A nanobody against a short subunit dehydrogenase

A glutamate projects from a helix of the target, a short subunit dehydrogenase from Hyphomicrobiales. Two turns back lies a lysine, with small alanines between them, and this is the face on which the starting nanobody is modelled. All structures and effects described here are computed, and none has been tested at the bench.

Target sequence: MIKDKVIIITGASSGIGEATAKQLASKGGKVVLGARRIDKLKQISEDIVAAGGQAVYQELDVTNPAHSKAIAALAQESFGRVDAIFLMPASCRHRRFRPLR

Starting nanobody: QVQLQESGGGLVQAGGSLRLSCAVSGSSSDFDVVGWYRQAPGKQREFVASIIDDSITRYRDSVKGRFTISRDNAKNTVYLQMNSLKPEDTAVYYCNARDIDLEDLNRLEDYWGQGTQVTVSS

Predicted complex (target, then binder):
Amino acid sequence: MIKDKVIIITGASSGIGEATAKQLASKGGKVVLGARRIDKLKQISEDIVAAGGQAVYQELDVTNPAHSKAIAALAQESFGRVDAIFLMPASCRHRRFRPLR
Amino acid sequence: QVQLQESGGGLVQAGGSLRLSCAVSGSSSDFDVVGWYRQAPGKQREFVASIIDDSITRYRDSVKGRFTISRDNAKNTVYLQMNSLKPEDTAVYYCNARDIDLEDLNRLEDYWGQGTQVTVSS
Repeated sequence: MIKDKVIIITGASSGIGEATAKQLASKGGKVVLGARRIDKLKQISEDIVAAGGQAVYQELDVTNPAHSKAIAALAQESFGRVDAIFLMPASCRHRRFRPLR
Repeated sequence: QVQLQESGGGLVQAGGSLRLSCAVSGSSSDFDVVGWYRQAPGKQREFVASIIDDSITRYRDSVKGRFTISRDNAKNTVYLQMNSLKPEDTAVYYCNARDIDLEDLNRLEDYWGQGTQVTVSS
């Protein structure tokens, strides 16, 4: 059940990442978008908000531990929790889902 | 025991500046995230600024360009430089510190200061 869940999406500017973010938001998810391409993240976030969804975004280089902490902090500061992380690879060849418990 | 102590609040005219300090004691290591929140009477506490690992800063949109967060680990102190203050910035300002557990992001152990009053007169 996605409604009101807070989901961090890495690689969110990829085609699969964008589609995943929009689908989760359409189901009532609160999406936290991370990728290197800030310009694309801004556009995706605006599309989600225009459709009535909830999104925030931040630059994320997954090789930088400070960036990983920062996007977690953004989720906590914006929505108060983190329920899941979708780990989108830099290419679209591989997708991982990591529920938080 | 971890303690956070804010200082530097006061009364200032609109357009003025203040620098808030948050002294952190009782911790064996630096916190991952230190930040500032504020609460005006009758309102919910709201995010103002945070600094992660001394490098990444985030600001509430209404304070971007006017406020600057910084950290001095040698003094275990976090600062909020507040410039071009407006009456709407009037609030009690609270320091917050926490670690990020990347293996359990819902394990939140926050520490909060007692707050310092900032009053901006028109």

Numbering is sequential along each chain, and every mutation is in the nanobody. Initially, its Asp32 and Asp53 form salt bridges with target Lys69, while its Ser50, Arg58 and Arg98 converge on target Glu77. This design is the first baseline, and each variant is built on and compared with the baseline of the moment.

Ile56Arg, Asp104Tyr, Leu105Asp and Leu108Pro together are predicted to destabilize the complex severely. In CDR2, Ile56 lies against target Ala66, His67 and Ala70, and in CDR3, Leu105 meets target Ala72, Val82 and Leu100. Charges may suit these largely nonpolar patches badly, but the variant has no reliable pose to inspect.

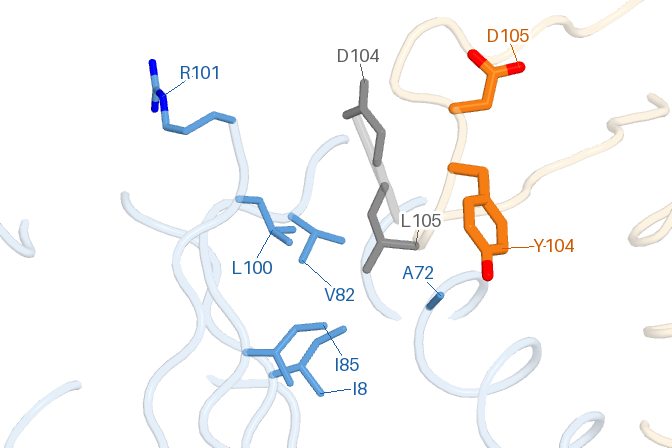
Leu105Asp and Asp104Tyr on the baseline pose near target Val82, Leu100 and Arg101, with old side chains gray, new ones orange and target residues blue. In every panel, a dashed line is a polar contact in that particular model; the text counts only contacts that most of the models share.

Combining Ile100Leu, Asp104Phe and Asn106Glu in CDR3 gives a poorer predicted binder. Residue 100 shifts from target Lys69 to Ala72 and Ala73, Phe104 finds no lasting partner, and Glu106 loses the asparagine's hydrogen bond to the backbone of target Val82. The nanobody's Arg98 also loses its salt bridge to target Glu77, so new packing seems not to repay the polar losses.

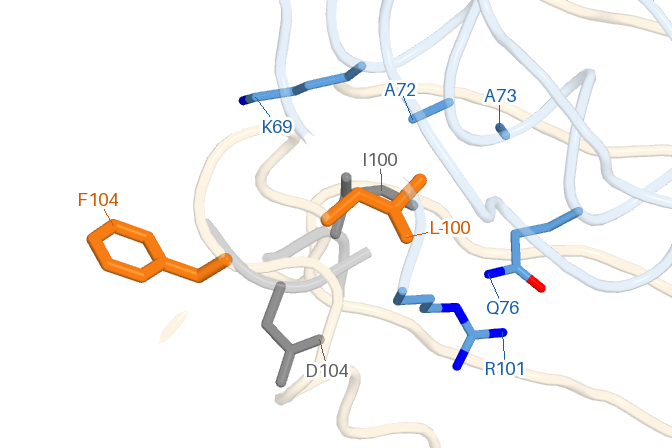
Ile100Leu and Asp104Phe with target Lys69, Ala72, Ala73 and Arg101.

With Ser50Asp, Asp53Glu, Arg58Tyr and Asp104Asn, predicted binding is much poorer, and the placement becomes uncertain. Ser50 and Arg58 both engage target Glu77 in the baseline. Putting an acid beside that carboxylate while removing a positive charge plausibly creates repulsion.

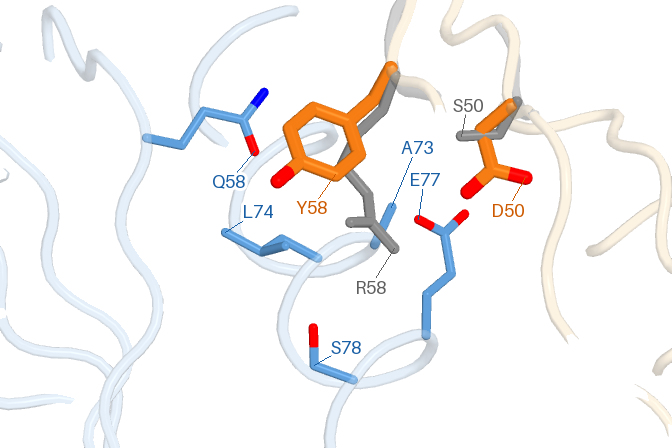
Arg58Tyr and Ser50Asp on the baseline pose, near target Leu74 and Glu77.

Ile52Val, Arg58Asn and Arg107Ser are predicted to stabilize the complex. Asn58 hydrogen-bonds to target Glu77 in place of the arginine's salt bridge. Val52 keeps target Ala70 but releases Lys69 and Ala73, and the nanobody's Val33 now reaches that Ala73. Asp53 loses its salt bridge, and position 107 makes no steady contact either way. Shorter CDR2 side chains may seat the helix more comfortably. All three mutations enter the baseline.

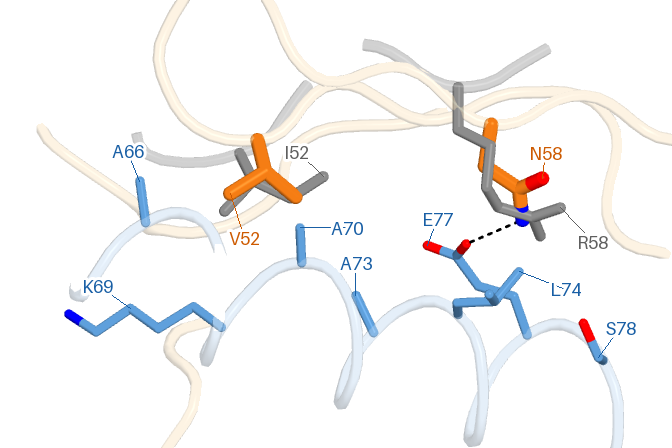
Ile52Val and Arg58Asn with target Lys69, Ala70, Ala73 and Glu77.

Next come Ile56Thr, Ile100Met and Leu102Gln, which yield a far poorer predicted binder with no dependable pose. All three original side chains rest on the target helix, Ile100 against its Lys69 and Ala73, and Leu102 against its Ser68 and Lys69. Making two of them polar probably weakens this nonpolar cover.

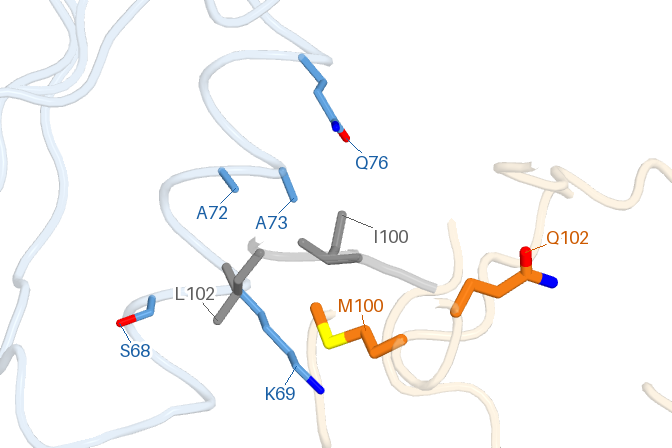
Ile100Met and Leu102Gln on the baseline pose, beside target Ser68, Lys69 and Ala73.

Asp32Arg, Asp53Glu, Thr57Trp and Leu105Arg are predicted to destabilize the complex greatly. No clear binding mode emerges, but Arg32 would confront target Lys69 with a like charge where CDR1 had a salt bridge. Arg105 would also bring charge among target Val82, Ile85 and Leu100.

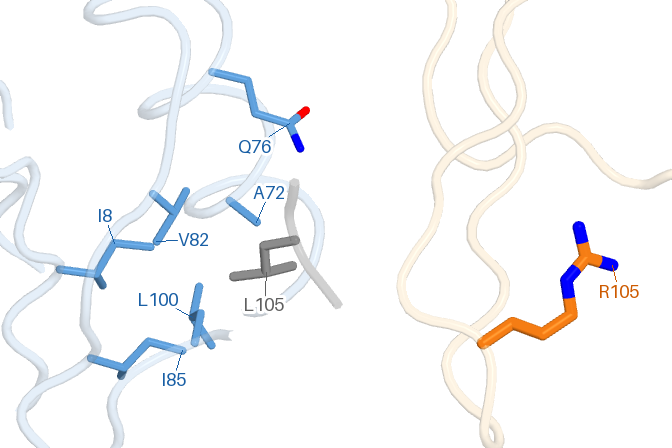
Leu105Arg on the baseline pose, among target Val82, Ile85 and Leu100.

The variant carrying Val33Ala, Asp53Pro, Thr57Asn and Leu102Trp is a much poorer predicted binder and cannot be placed with confidence. Alanine may fall short of target Ala73, proline constrains CDR2, and tryptophan may be too bulky for the leucine's place against target Ser68 and Lys69.

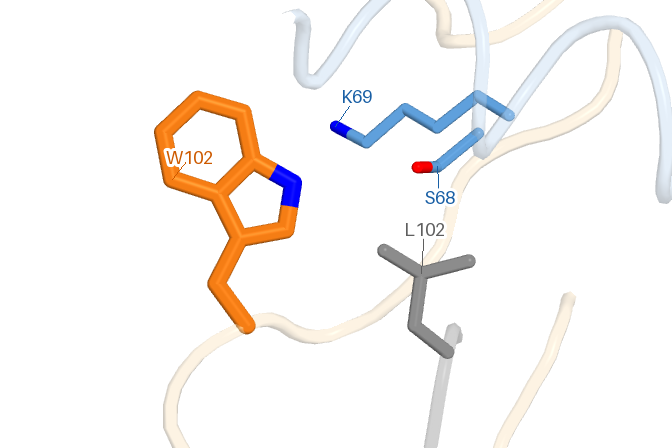
Leu102Trp on the baseline pose, next to target Ser68 and Lys69.

For Asp32Ile, Asn58Arg, Arg98Lys and Leu105Phe, the prediction is strong destabilization. Ile32 gives up the salt bridge to target Lys69, and Lys98 only grazes target Glu77, without the arginine's hydrogen bond to target Gln76. Arg58 recovers its salt bridge and Phe105 reaches target Ile8, but these apparently cannot compensate. A guanidinium can bridge neighboring acceptors in a way that lysine's amine may not manage here.

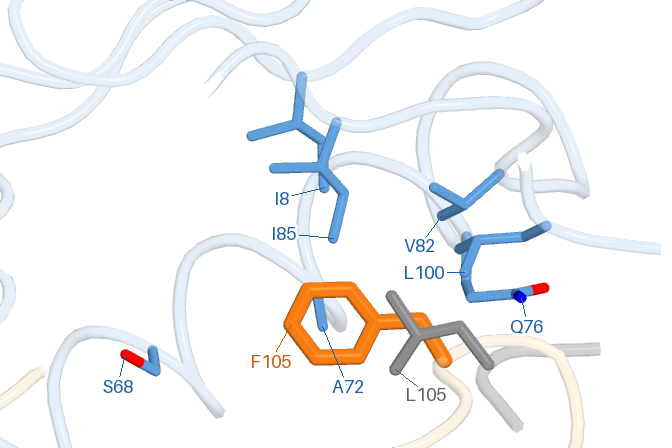
Leu105Phe with target Ile8, Ala72, Val82 and Ile85.

Asp32Tyr, Ser50Phe and Asn106Ile make a far poorer predicted binder, without a settled pose. The original residues supply polar bonds to target Lys69, Glu77 and the Val82 backbone, respectively. The replacements are ill suited to reproduce them, and phenylalanine would probably crowd the glutamate.

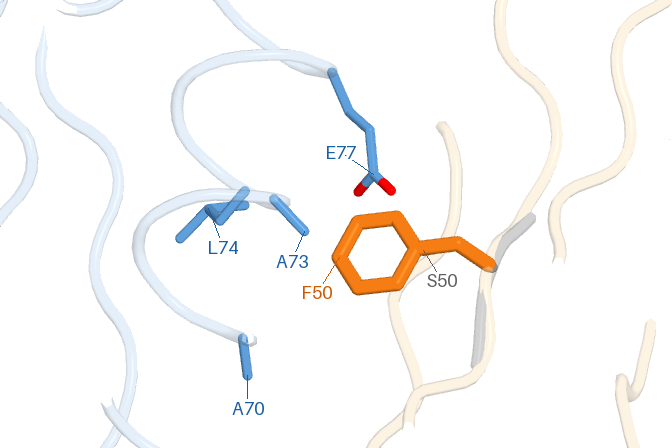
Ser50Phe on the baseline pose, near target Ala73, Leu74 and Glu77.

Introducing Asp32Gly, Ile56Met, Asn58Gly and Ile100Thr is expected to destabilize the complex sharply. The glycines remove side chains that bond to target Lys69 and Glu77, and threonine offers the helix less nonpolar surface. With the pose unresolved, the contributions cannot be separated.

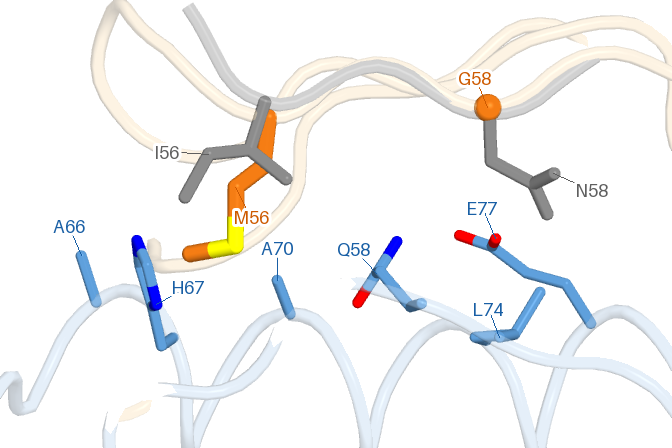
Ile56Met and Asn58Gly on the baseline pose, with target His67, Ala70 and Glu77.

Asp32Thr, Asp53Ile, Thr57Ala and Asn106Ile produce a much poorer predicted binder, again with no reliable placement. Asp53 and Thr57 only brush the target in this baseline. The likelier costs are the lost charge opposite target Lys69 and the lost amide at the backbone of target Val82.

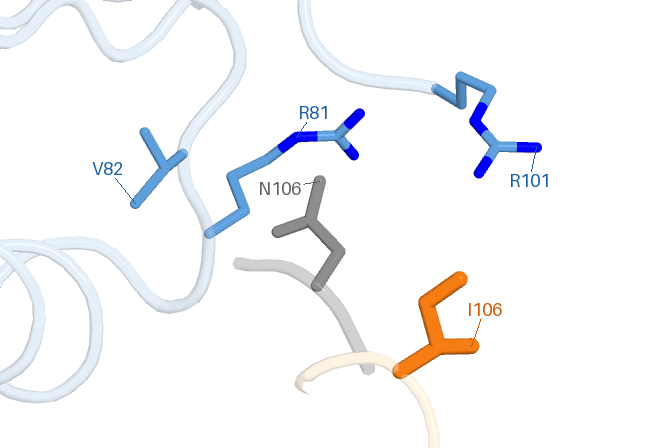
Asn106Ile on the baseline pose, beside target Arg81 and Val82.

The pair Val33Leu and Glu103Trp is predicted to destabilize the complex. Leu33 keeps target Ala73, and Trp103 gains packing against target Ile85, Leu87 and Leu100, where the glutamate hardly touched the target. However, the nanobody's Arg98 loses its salt bridge to target Glu77, and its Leu102 slips off target Lys69. The added bulk may pull CDR3 out of register.

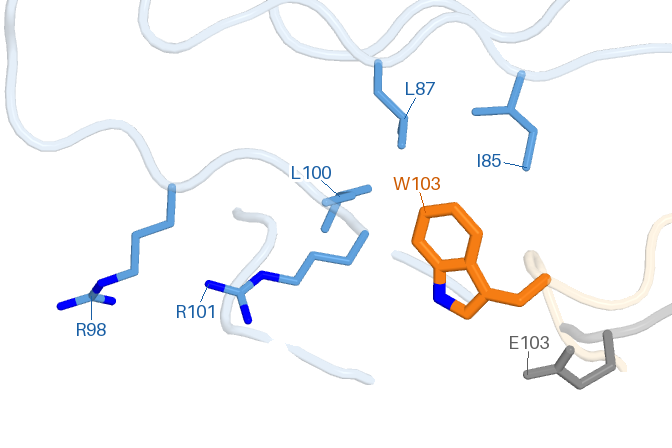
Glu103Trp with target Ile85, Leu87 and Leu100.

Ile56Met, Leu102Gln, Asp104Asn and Leu105Val result in a far poorer predicted binder. Met56 retains the isoleucine's contacts, and Val105 keeps target Val82 and the backbone hydrogen bond to target Gln76, though it packs less widely. Gln102 loses all steady contact, including the leucine's hold on target Ser68 and Lys69. That is a plausible cause, and the return of the Asp53 salt bridge does not rescue the variant.

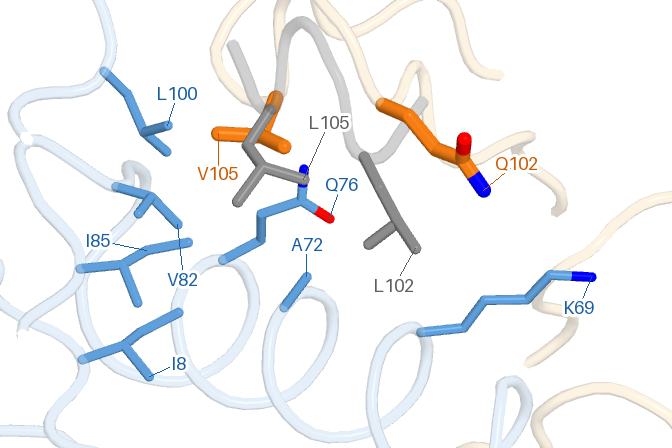
Leu105Val and Leu102Gln with target Lys69, Gln76 and Val82.

A large predicted destabilization follows Asp32Gly, Thr57Leu and Arg98Phe. The variant has no trustworthy pose. It removes the salt-bridge partners of both target Lys69 and Glu77, and a phenyl ring cannot donate the hydrogen bond to target Gln76.

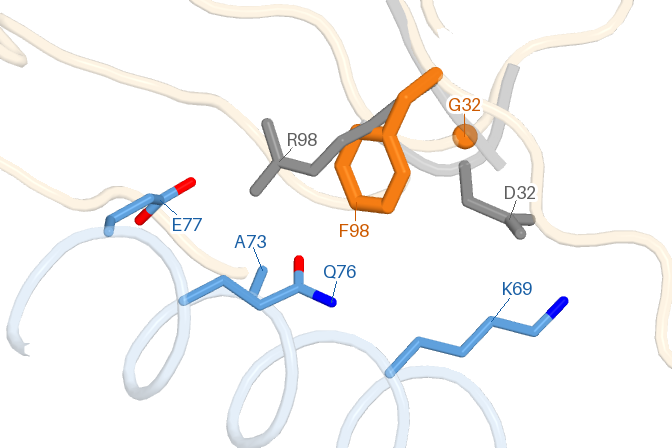
Arg98Phe and Asp32Gly on the baseline pose, with target Lys69, Gln76 and Glu77.

Ile100Gln with Leu102Asn is a much poorer predicted binder, and its position on the target is uncertain. Both original CDR3 side chains pack against target Lys69, whose long stem is nonpolar. Amides probably lose more by shedding water there than they regain.

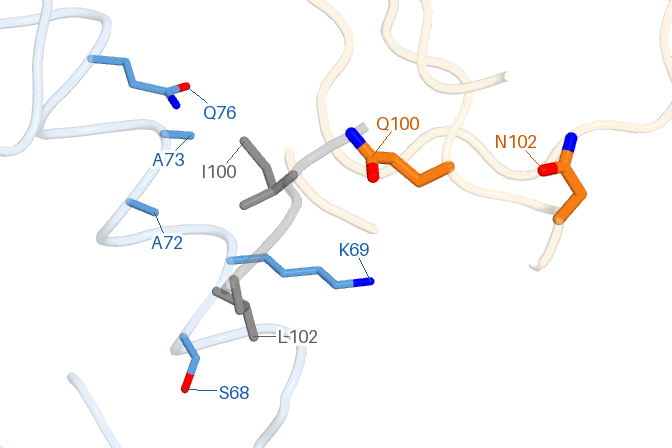
Ile100Gln and Leu102Asn on the baseline pose, near target Ser68, Lys69 and Ala73.

Asn58Ile, Leu102Pro and Leu105Asp are predicted to destabilize the complex heavily, leaving no clear pose. Isoleucine cannot hydrogen-bond to target Glu77, proline may distort CDR3 where it meets target Ser68, and aspartate would face the hydrophobic patch around target Val82.

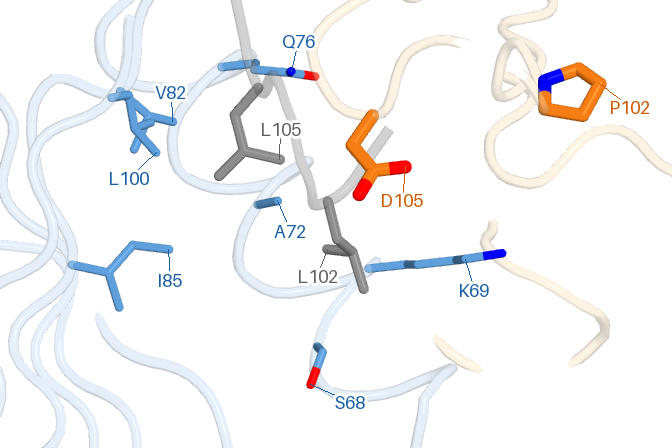
Leu105Asp and Leu102Pro on the baseline pose, with target Ser68, Val82 and Ile85.

Ser50Thr and Asn58Ser together give a far poorer predicted binder with no dependable placement. Both positions hydrogen-bond to target Glu77 in the baseline, and both replacements could still donate. Geometry therefore seems to matter: serine may be too short at 58, or threonine's methyl may intrude at 50.

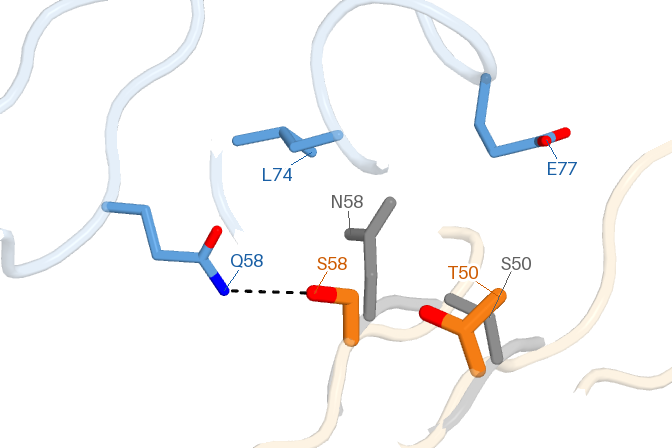
Asn58Ser and Ser50Thr with target Gln58, Leu74 and Glu77.

Leu105Gly and Leu108Lys make a better predicted binder. Gly105 abandons the leucine's packing on target Ala72, Val82, Ile85 and Leu100, yet keeps the backbone hydrogen bond to target Gln76. Position 108 has no steady contact before or after. The nanobody's Ser107 now also bonds to target Gln76, while its Val52 and Asp53 re-engage target Lys69. The leucine's packing is evidently dispensable, and glycine may let the loop settle as the other replacements did not. Both mutations are carried forward.

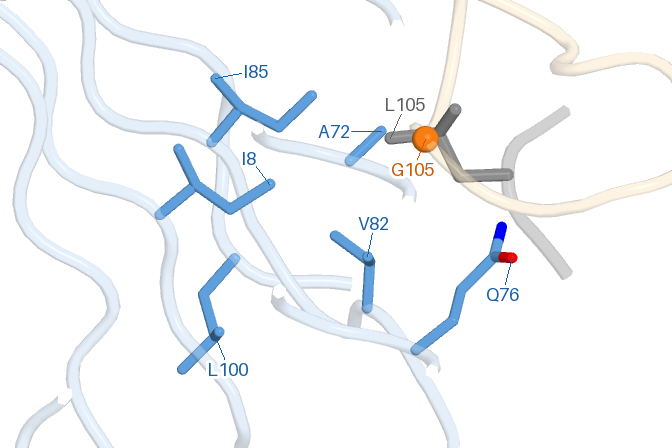
Leu105Gly with target Ala72, Gln76, Val82 and Ile85.

Ser28Asn, Val34Met, Asp99Leu and Asp110Glu are predicted to stabilize the complex and are kept. None of these positions touches the target steadily in either form. The nanobody's Arg98 adds packing on target Glu77, while its Ile100 leaves target Lys69. These shifts do not clearly explain the gain, which may come from the shaping of the loops.

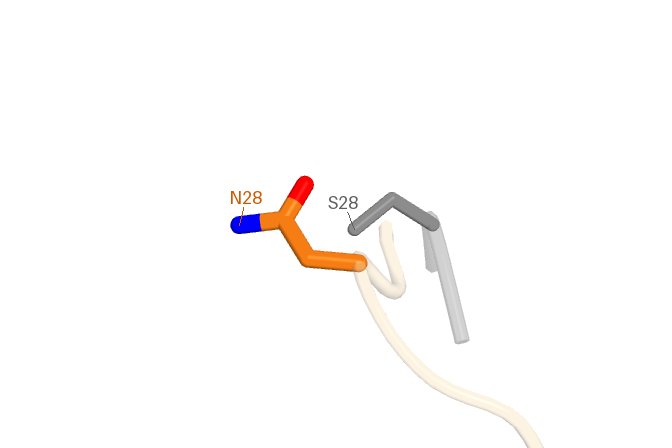
Ser28Asn, with no target residue close enough to be drawn.

This last variant is the best overall, a far better predicted binder than the start, with a confidently modelled interface. It carries Ser28Asn, Val34Met, Ile52Val, Arg58Asn, Asp99Leu, Leu105Gly, Arg107Ser, Leu108Lys and Asp110Glu.

Final nanobody: QVQLQESGGGLVQAGGSLRLSCAVSGSNSDFDVMGWYRQAPGKQREFVASIVDDSITNYRDSVKGRFTISRDNAKNTVYLQMNSLKPEDTAVYYCNARLIDLEDGNSKEEYWGQGTQVTVSS

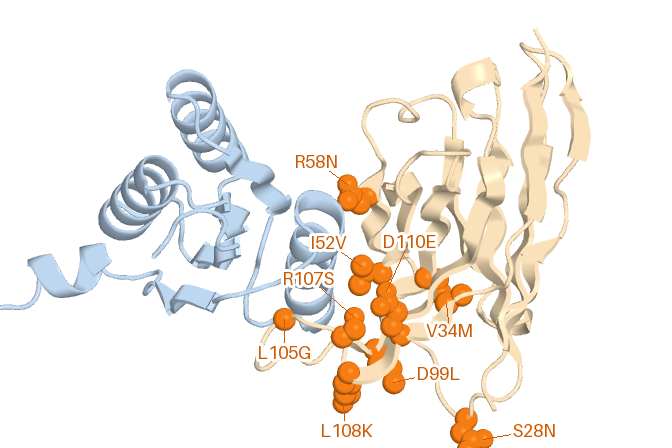
The final complex, with the target pale blue, the nanobody pale orange and side chains that differ from the start as orange spheres.

Because mutations always came in groups, the preferences at individual positions are inferences. The predictions favor a binder that surrounds target Glu77 with well-placed donors, namely Ser50, Asn58 and Arg98, with framework Phe47 packed alongside. They favor acids opposite target Lys69, especially Asp32, supported by Asp53. Target Gln76 takes hydrogen bonds from the nanobody's Arg98, Ser107 and Gly105 backbone, and the backbone of target Val82 suits an amide at 106. Along the alanine-rich helix, the preference is for modest aliphatic side chains: Val33, Val52, Ile56 and Leu102.

The predictions disfavor an acid or bulky ring at 50, loss of the charge at 32 or the arginine at 98, polar replacements at 56 and 102, and charge at 105. Extra hydrophobic packing from CDR3 appears to be a poor trade whenever it costs the polar bonds to the target's Lys69 and Glu77.